A tryptophan sat on a loop at this site, offering a broad aromatic face to anything that approached. With it came a pair of glycines with accessible backbone, and a further loop bearing methionine, arginine and histidine. This was the surface of our target, a pyridoxamine 5'-phosphate oxidase family protein from Chloroflexota, and its partner was a 76-residue minibinder. All the structures and effects here came from computation, and none from experiment.

The target sequence: MLNSTQLSRQNNLVPQPGRPHIPDYGIPASIEGTLPWNHVEERMTKARNYWVGTVGPEGRPHVVPTWGVWVEGTLYFGGGPDTRWSRNLAANPHVAVHLESGDDVVILEGTVGRITDPTQPIVTRIDDAYEAKYQMRHGVPFWVLRPRVAFAWSRFPDNATRWRFEAVE

The starting binder: MSELYELSKRFGRKPIDQMTEEELEEFIDQAEKIIIDNGFPPDDGPDESELVAKYGPNAVDYFLSAKHRLKELRAQ

Co-folded model of the target and the binder:
């Protein structure tokens, strides 16, 4: 049970690690040797490009590398409403995001939300991070990644790790 | 870095939602001139994938976001 002081930390929730379900690939059954969540956070913070997979009409995949920022445990990325990935996300919010390396892997899968109100306090923090990384401010609208599941490894299969997040609608 | 990206940096010190109608018009006019000068006619407009391939997704996102914002301002 969390007291009122501990409740103010809920935006820093650490998901519990587990193992991906990939039969016959030698992934250990034990959670011993899984990666800490900070492994993901460090890589999400450091990355300059985020490969965003979206679902188009008739189920067609679309993949594009976008800019984004990891702020307070959450990925925000750009996309004016007229870009193809934004049109896809508006019609179908399911998204996959992965980083650059196929050997040192971070993958987040889930859905997106949208931030359109420029007066929300988080917008200034997103644009500050955007400016620090890219020397530009984006402004609303932003896509917000709400992960359902995350995967990471740097020594497959030994440290292959999966994090499950609580369902958000 | 692409010519469109460099133009975007000159306008990008403030977020798009804080740009005036005049600033948006100026940016868009210059951006469209770059696109036309690179062989993309205005009426047929290049496919988004062609723009992304030439200028990168982030410059294209900024350009299309600015165009959308201008439409919003002109609509009220």
């Amino acid at each position: 049970m969390l007291n009122s002081t501990q409740l103010s930390r809920q935006n820093n929730l650490v998901p519990q690690p587990g193992r991906p379900h990939i039969p016959d690939y030698g992934i250990p059954a034990s959670i011993e040797g899984t990666l800490p969540w900070n492994h993901v956070e460090e890589r999400m913070t450091k990355a300059r490009n985020y490969w965003v997979g979206t679902v188009g009409p008739e189920g067609r995949p679309h993949v594009v590398p976008t800019w984004g920022v990891w702020v307070e445990g959450t990925l925000y990325f750009g996309g004016g409403p007229d870009t193809r990935w934004s049109r896809n996300l508006a019609a179908n919010p399911h998204v996959a995001v992965h980083l650059e390396s196929g050997d040192d892997v971070v993958i987040l899968e889930g859905t997106v939300g949208r931030i359109t109100d420029p007066t929300q306090p988080i917008v200034t923090r997103i644009d500050d991070a955007y400016e620090a990384k890219y020397q530009m401010r984006h402004g609303v609208p932003f896509w917000v990644l709400r992960p359902r599941v995350a995967f990471a490894w740097s020594r497959f299969p030994d440290n292959a790790t999966r994090w499950r997040f609580e369902a958000v609608e | 870095m692409s010519e469109l990206y460099e133009l975007s940096k000159r306008f990008g010190r403030k977020p798009i939602d804080q740009m005036t109608e005049e600033e948006l018009e100026e940016f868009i006019d210059q951006a469209e001139k770059i696109i036309i000068d690179n062989g993309f006619p205005p009426d047929d407009g290049p496919d988004e994938s062609e723009l992304v391939a030439k200028y990168g997704p982030n410059a294209v996102d900024y350009f299309l976001s600015a165009k959308h914002r201008l439409k919003e301002l002109r609509a009220q």

The binder laid helix 4 across the site, with support from helix 1, the loop after it, and helix 3. Each design was made from the incumbent, the best so far, and compared with it.

## Design 1: Tyr5Phe/Pro15Glu

Tyr5Phe/Pro15Glu was predicted to destabilize the complex. In helix 1 of the binder, Tyr5 had rested against target Trp67, while Pro15 in the following loop lay against target Arg137. The edits removed a hydroxyl and traded a rigid ring for a flexible acid. The variant could not be placed reliably, so we could not tell whether the glutamate reached that arginine.

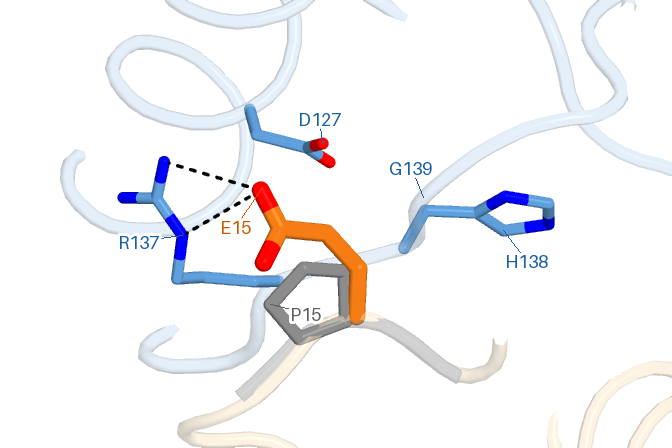
Pro15Glu, with the old side chain in gray, the new in orange, and target Asp127, Arg137, His138 and Gly139 in blue. These views use one predicted model apiece and draw its polar contacts as dashes; some don't hold up in repeat predictions, and the text doesn't count them.

## Design 2: Ser8Phe/Asp61Tyr

Ser8Phe/Asp61Tyr gave a poorer predicted binder. Binder Ser8, in helix 1, had touched target Met136. Asp61, in helix 4, had hydrogen-bonded to the target's Gly79 and Gly80 backbone and to His138, while nestling against Thr83 and Trp85. A small carboxylate suits such a polar niche and a tyrosine plausibly crowded it, but no trustworthy arrangement emerged and either edit could have been responsible.

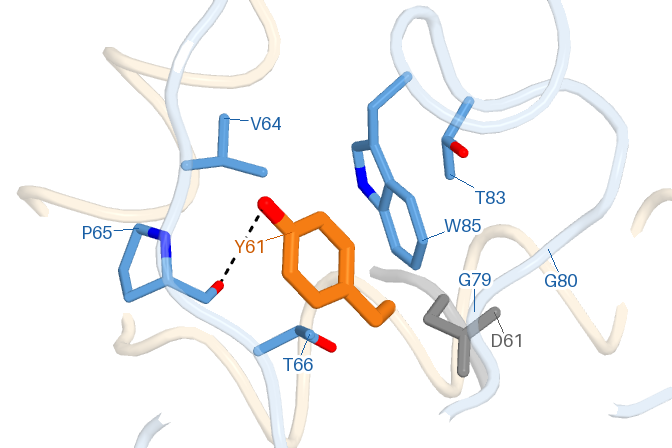
Asp61Tyr among target residues including Gly79, Gly80, Thr83 and Trp85.

## Design 3: Pro57Leu/Asn58Thr/Leu64Ile

The helix 4 edits Pro57Leu/Asn58Thr/Leu64Ile were expected to reduce affinity. Pro57 had fitted against target Val64, Pro65 and Trp85, Asn58 had hydrogen-bonded to the backbone of target Trp67, and Leu64 had covered target Asp82 and Thr83. Threonine and isoleucine branch close to the backbone, which helices tend to dislike, although the new contacts were too uncertain to test that explanation.

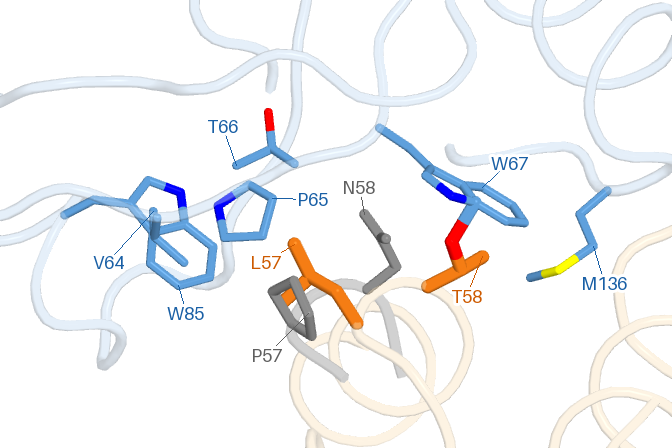
Pro57Leu/Asn58Thr beside target Val64, Pro65, Trp67 and Trp85.

## Design 4: Arg13Tyr/Asp61Ser

With Arg13Tyr/Asp61Ser, the predicted complex was destabilized. Arg13, in the binder's loop, had only grazed target Arg137, so suspicion fell more naturally on Asp61. Serine is shorter and uncharged, and may have failed to hold the target's glycine backbone. This remained an inference, since the binder's position was unresolved.

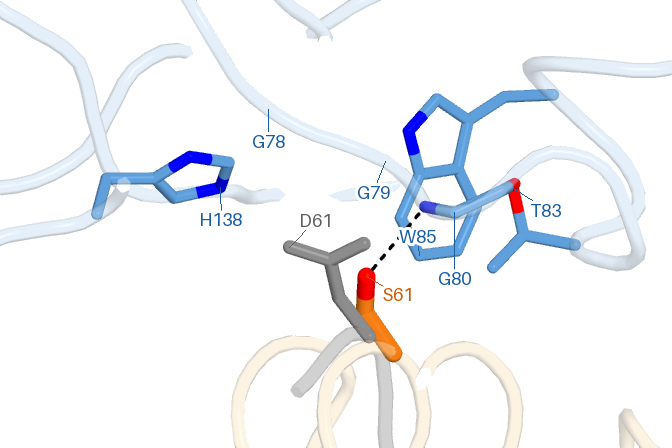
Asp61Ser with target Gly79, Gly80, Thr83, Trp85 and His138.

## Design 5: Asp17Leu/Pro57Asp/Asn58Ile

Asp17Leu/Pro57Asp/Asn58Ile was a poorer predicted binder than the incumbent. The binder's loop residue Asp17 had hydrogen-bonded to the backbone of target Val140, as Asn58 had to that of target Trp67. Both became hydrocarbon side chains, while position 57 brought a charge to a nonpolar patch. Any of these could have hurt, and there was no dependable structure to separate them.

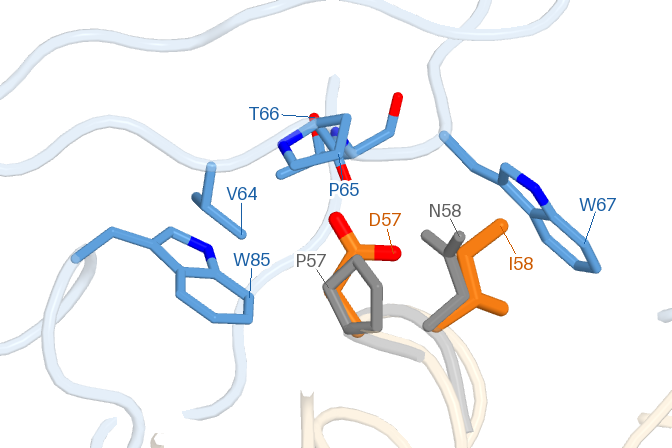
Pro57Asp/Asn58Ile laid onto the earlier design's pose, near target Val64, Pro65, Trp67 and Trp85.

## Design 6: Tyr5Phe/Glu48Leu/Asn58Trp

Reduced affinity was expected from Tyr5Phe/Glu48Leu/Asn58Trp. Glu48, on binder helix 3, had formed a salt bridge with target Arg87 and a hydrogen bond to the backbone of target Arg84, neither possible for a leucine side chain. The other edits both altered neighbours of target Trp67. We might have imagined aromatic stacking there, but the prediction settled on no clear binding mode.

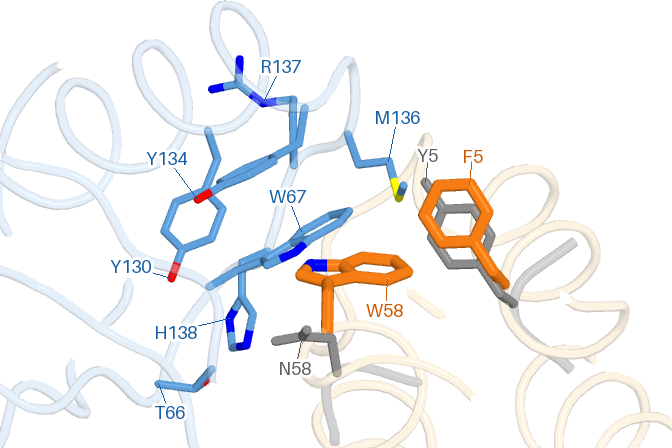
Tyr5Phe/Asn58Trp around target Thr66, Trp67, Tyr134 and Met136.

## Design 7: Lys9Trp/Asp61Tyr

Lys9Trp/Asp61Tyr was predicted to destabilize the complex, leaving the starting binder as the incumbent. Lys9 of helix 1 had leaned on target Met136, and where the new rings went was uncertain. Every replacement of binder Asp61 had fared poorly, which suggested that the glycine loop favored aspartate, though each had come with another edit.

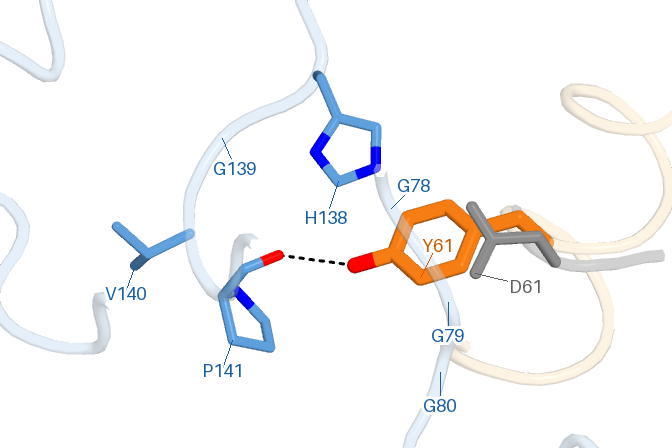
Asp61Tyr with target Gly79, Gly80, His138 and Pro141.

## Design 8: Ser8Ala/Pro57Leu/Ser65Arg

Ser8Ala/Pro57Leu/Ser65Arg was expected to enhance affinity, and became the incumbent. On helix 4, Ser65 had hydrogen-bonded to the backbone of target Gly80. The longer arginine lay along target Gly80 and His138 and bonded to the His138 backbone, bridging two loops.

Binder Ala8 still touched target Met136, while Leu57 kept target Pro65 and Trp85 but lost Val64. Binder Ile16 gave up its backbone bond to target His138, and Glu48 its contact with target Thr83 and its bond to Arg84. The arginine's reach plausibly outweighed these losses, but it was not tested alone.

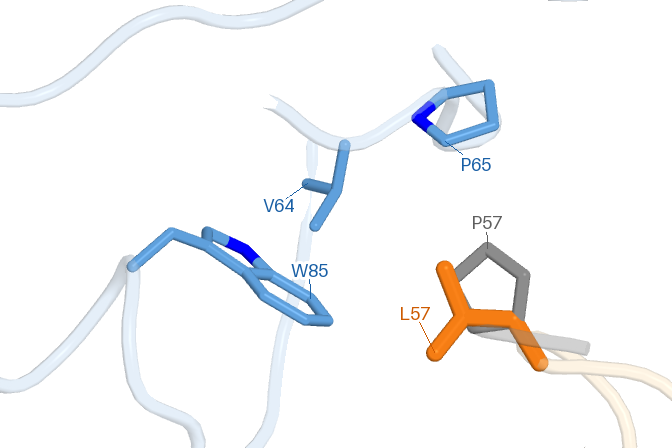
Pro57Leu against target Val64, Pro65 and Trp85.

## Design 9: Pro15Gln/Arg65Met

Pro15Gln/Arg65Met made a far poorer predicted binder, one that could not be positioned with any certainty. Methionine kept much of arginine's length but lacked its charge and hydrogen-bond donors, which probably mattered beside target His138. Removing the binder's proline next to target Arg137 may also have loosened its loop.

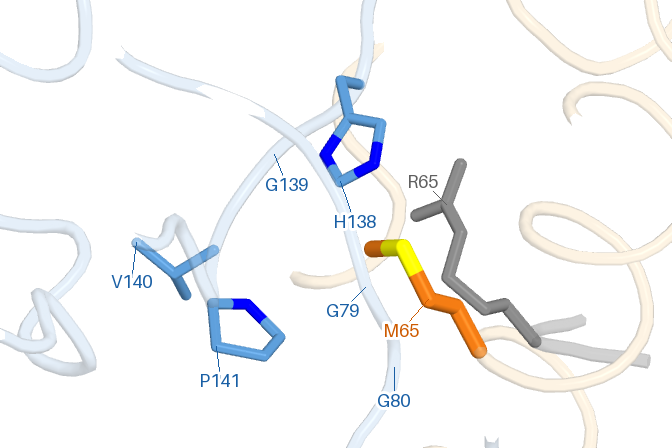
Arg65Met near target Gly80, His138, Gly139 and Val140.

## Design 10: Leu57Pro

The reversion Leu57Pro was predicted to stabilize the complex, and was carried forward with Ala8 and Arg65. Proline regained target Val64 alongside Pro65 and Trp85. Binder Glu48 recovered its hold on target Thr83 and Arg84, although helix 1 lost some contact with target Tyr134 and Met136. A compact ring, comfortable at the start of a helix, apparently fitted better. This single edit also showed that an improved design could carry an unhelpful passenger.

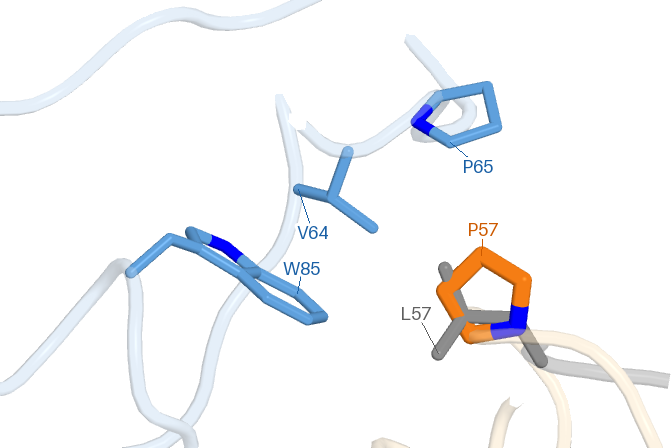
Leu57Pro beside target Val64, Pro65 and Trp85.

## Design 11: Asp17Asn/Gln30Glu

Asp17Asn/Gln30Glu left predicted affinity essentially unchanged, and the incumbent stayed. Where Asp17 had rested on target Val140, asparagine merely brushed Pro118, Gly139 and Val140. Position 30, on binder helix 2, made no lasting contact in either form. New contacts from binder Tyr5 to target Met136, and from Pro15 to target Gly139, may have offset the looser fit.

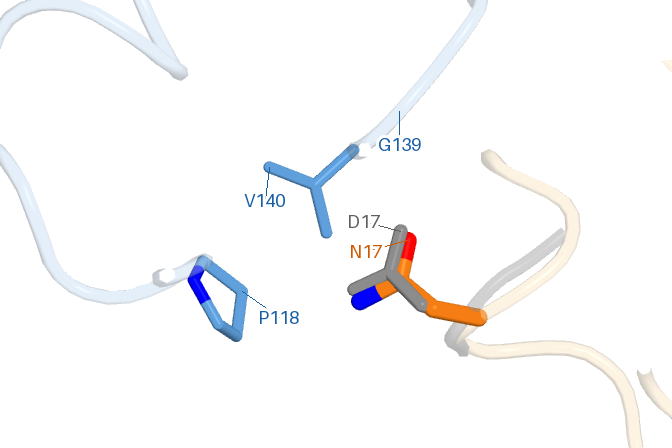
Asp17Asn with target Pro118, Gly139 and Val140.

## Design 12: Asn58Asp

On its own, Asn58Asp was expected to reduce affinity. Aspartate preserved the contacts with target Thr66 and Trp67 and even added a hydrogen bond to Trp67, while binder Asp17 slipped off target Val140. The local contacts did not explain the result. One possibility was the cost of partly burying a charge where a neutral amide had served.

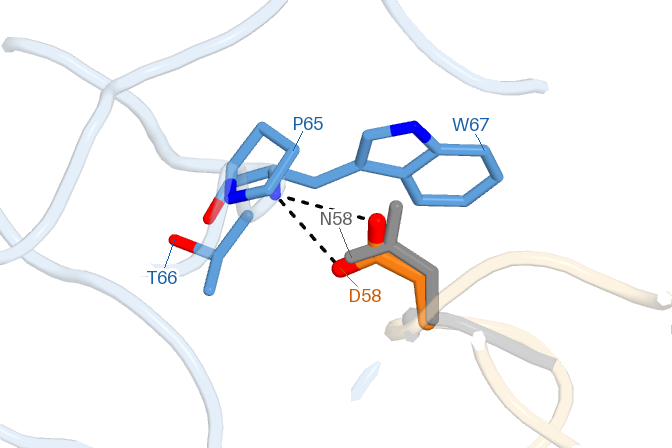
Asn58Asp next to target Pro65, Thr66 and Trp67.

## Design 13: Ala8Ile/His68Arg

Ala8Ile/His68Arg produced a better predicted binder and a new incumbent. Ala8 had scarcely reached target Met136, whereas isoleucine settled against that nonpolar side chain. On helix 4, Arg68 kept histidine's contact with target Pro81 and turned a hydrogen bond with Asp82 into a salt bridge. Binder Tyr5 regained a bond to the backbone of target Tyr134, while the binder's Lys9, Asp17 and Glu48 shed contacts. Both edits made chemical sense, and neither could take sole credit.

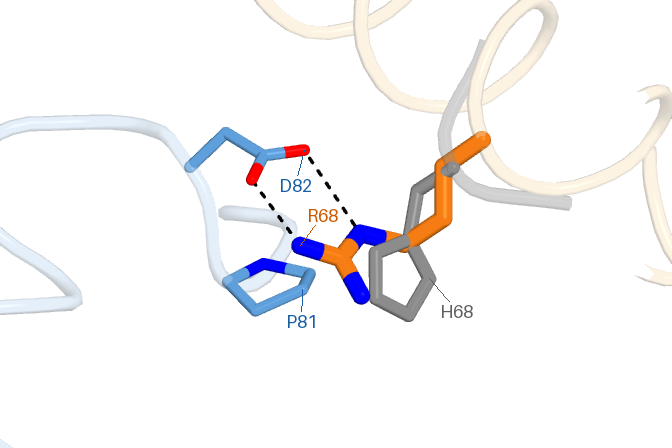
His68Arg with target Pro81 and Asp82.

## Design 14: Glu32Arg/Ala59Glu

Glu32Arg/Ala59Glu was predicted to stabilize the complex, and both edits were kept. Ala59 on helix 4 had made no persistent contact, but glutamate reached target Trp67, perhaps laying its methylene groups against the ring. Position 32 on helix 2 had no regular target partner before or after, although an indirect effect on charge or folding remained possible.

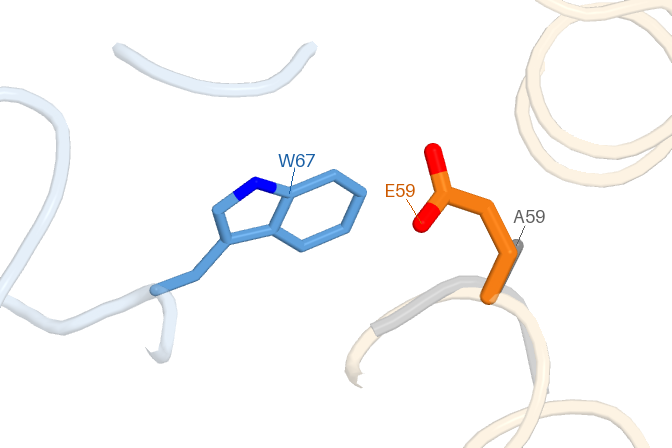
Ala59Glu beside target Trp67.

## Design 15: Glu6Lys/Glu59Ala/Arg65Ala

Glu6Lys/Glu59Ala/Arg65Ala was expected to reduce affinity sharply, and was dropped. Position 6 on helix 1 stayed clear of the target. Ala59 lost target Trp67, and Ala65 let go of target His138 and only skimmed Gly80. Binder Ile16 and Asp61 recovered hydrogen bonds to His138, evidently without compensating. Shortening the two interface side chains was the likeliest cause, though their shares could not be separated.

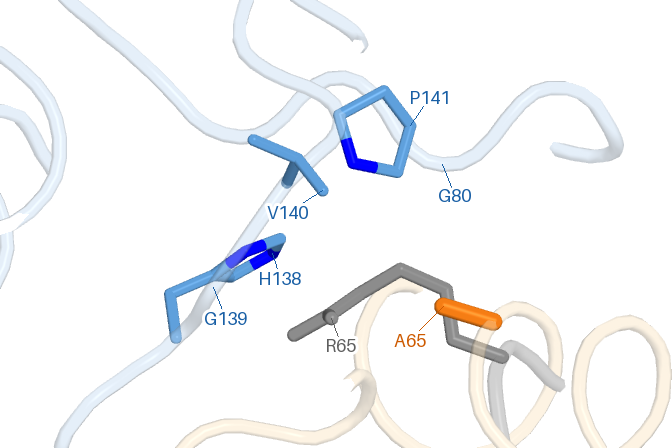
Arg65Ala near target Gly80, His138, Gly139 and Val140.

## What the target favored

Design 14 was the best overall, and a far better predicted binder than the start. It carried Ser8Ile/Glu32Arg/Ala59Glu/Ser65Arg/His68Arg, and its interface was modelled with confidence.

The final sequence: MSELYELIKRFGRKPIDQMTEEELEEFIDQARKIIIDNGFPPDDGPDESELVAKYGPNEVDYFLRAKRRLKELRAQ

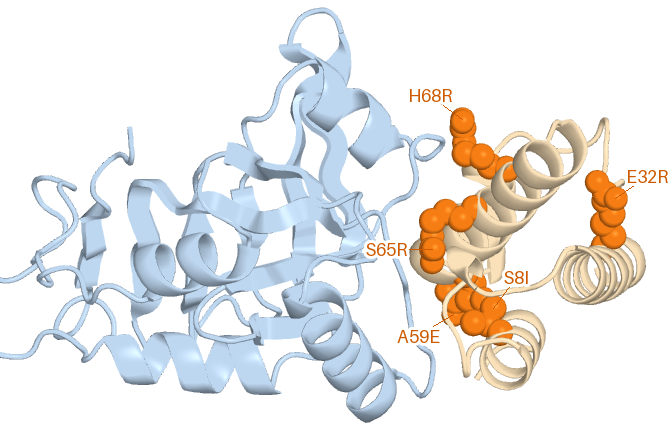
The whole final complex, with the target in pale blue, the binder in pale orange, and side chains that differ from the start as orange spheres.

The predictions favored an interface carried by binder helix 4. It began with a compact proline at 57 against target Val64, Pro65 and Trp85, followed by a neutral amide at 58 and a side chain long enough at 59 to share target Trp67. Aspartate at 61 suited the target's glycine backbone, and arginines at 65 and 68 reached target His138 and Asp82, respectively. In support, binder Ile8 and Tyr62 gave target Met136 nonpolar company, Tyr5 met target Trp67 and Tyr134, and Gly12 and Pro15 held target Arg137.

The clearest things to avoid were leucine at binder position 57 and aspartate at 58, each isolated by a single edit. On the weaker evidence of combined edits, the predictions also disfavored replacing the binder's Tyr5, Pro15 or Asp61, or stripping Arg65 of its charged tip. They favored keeping the small, close-fitting residues at the centre and extending longer side chains to suitable partners around them.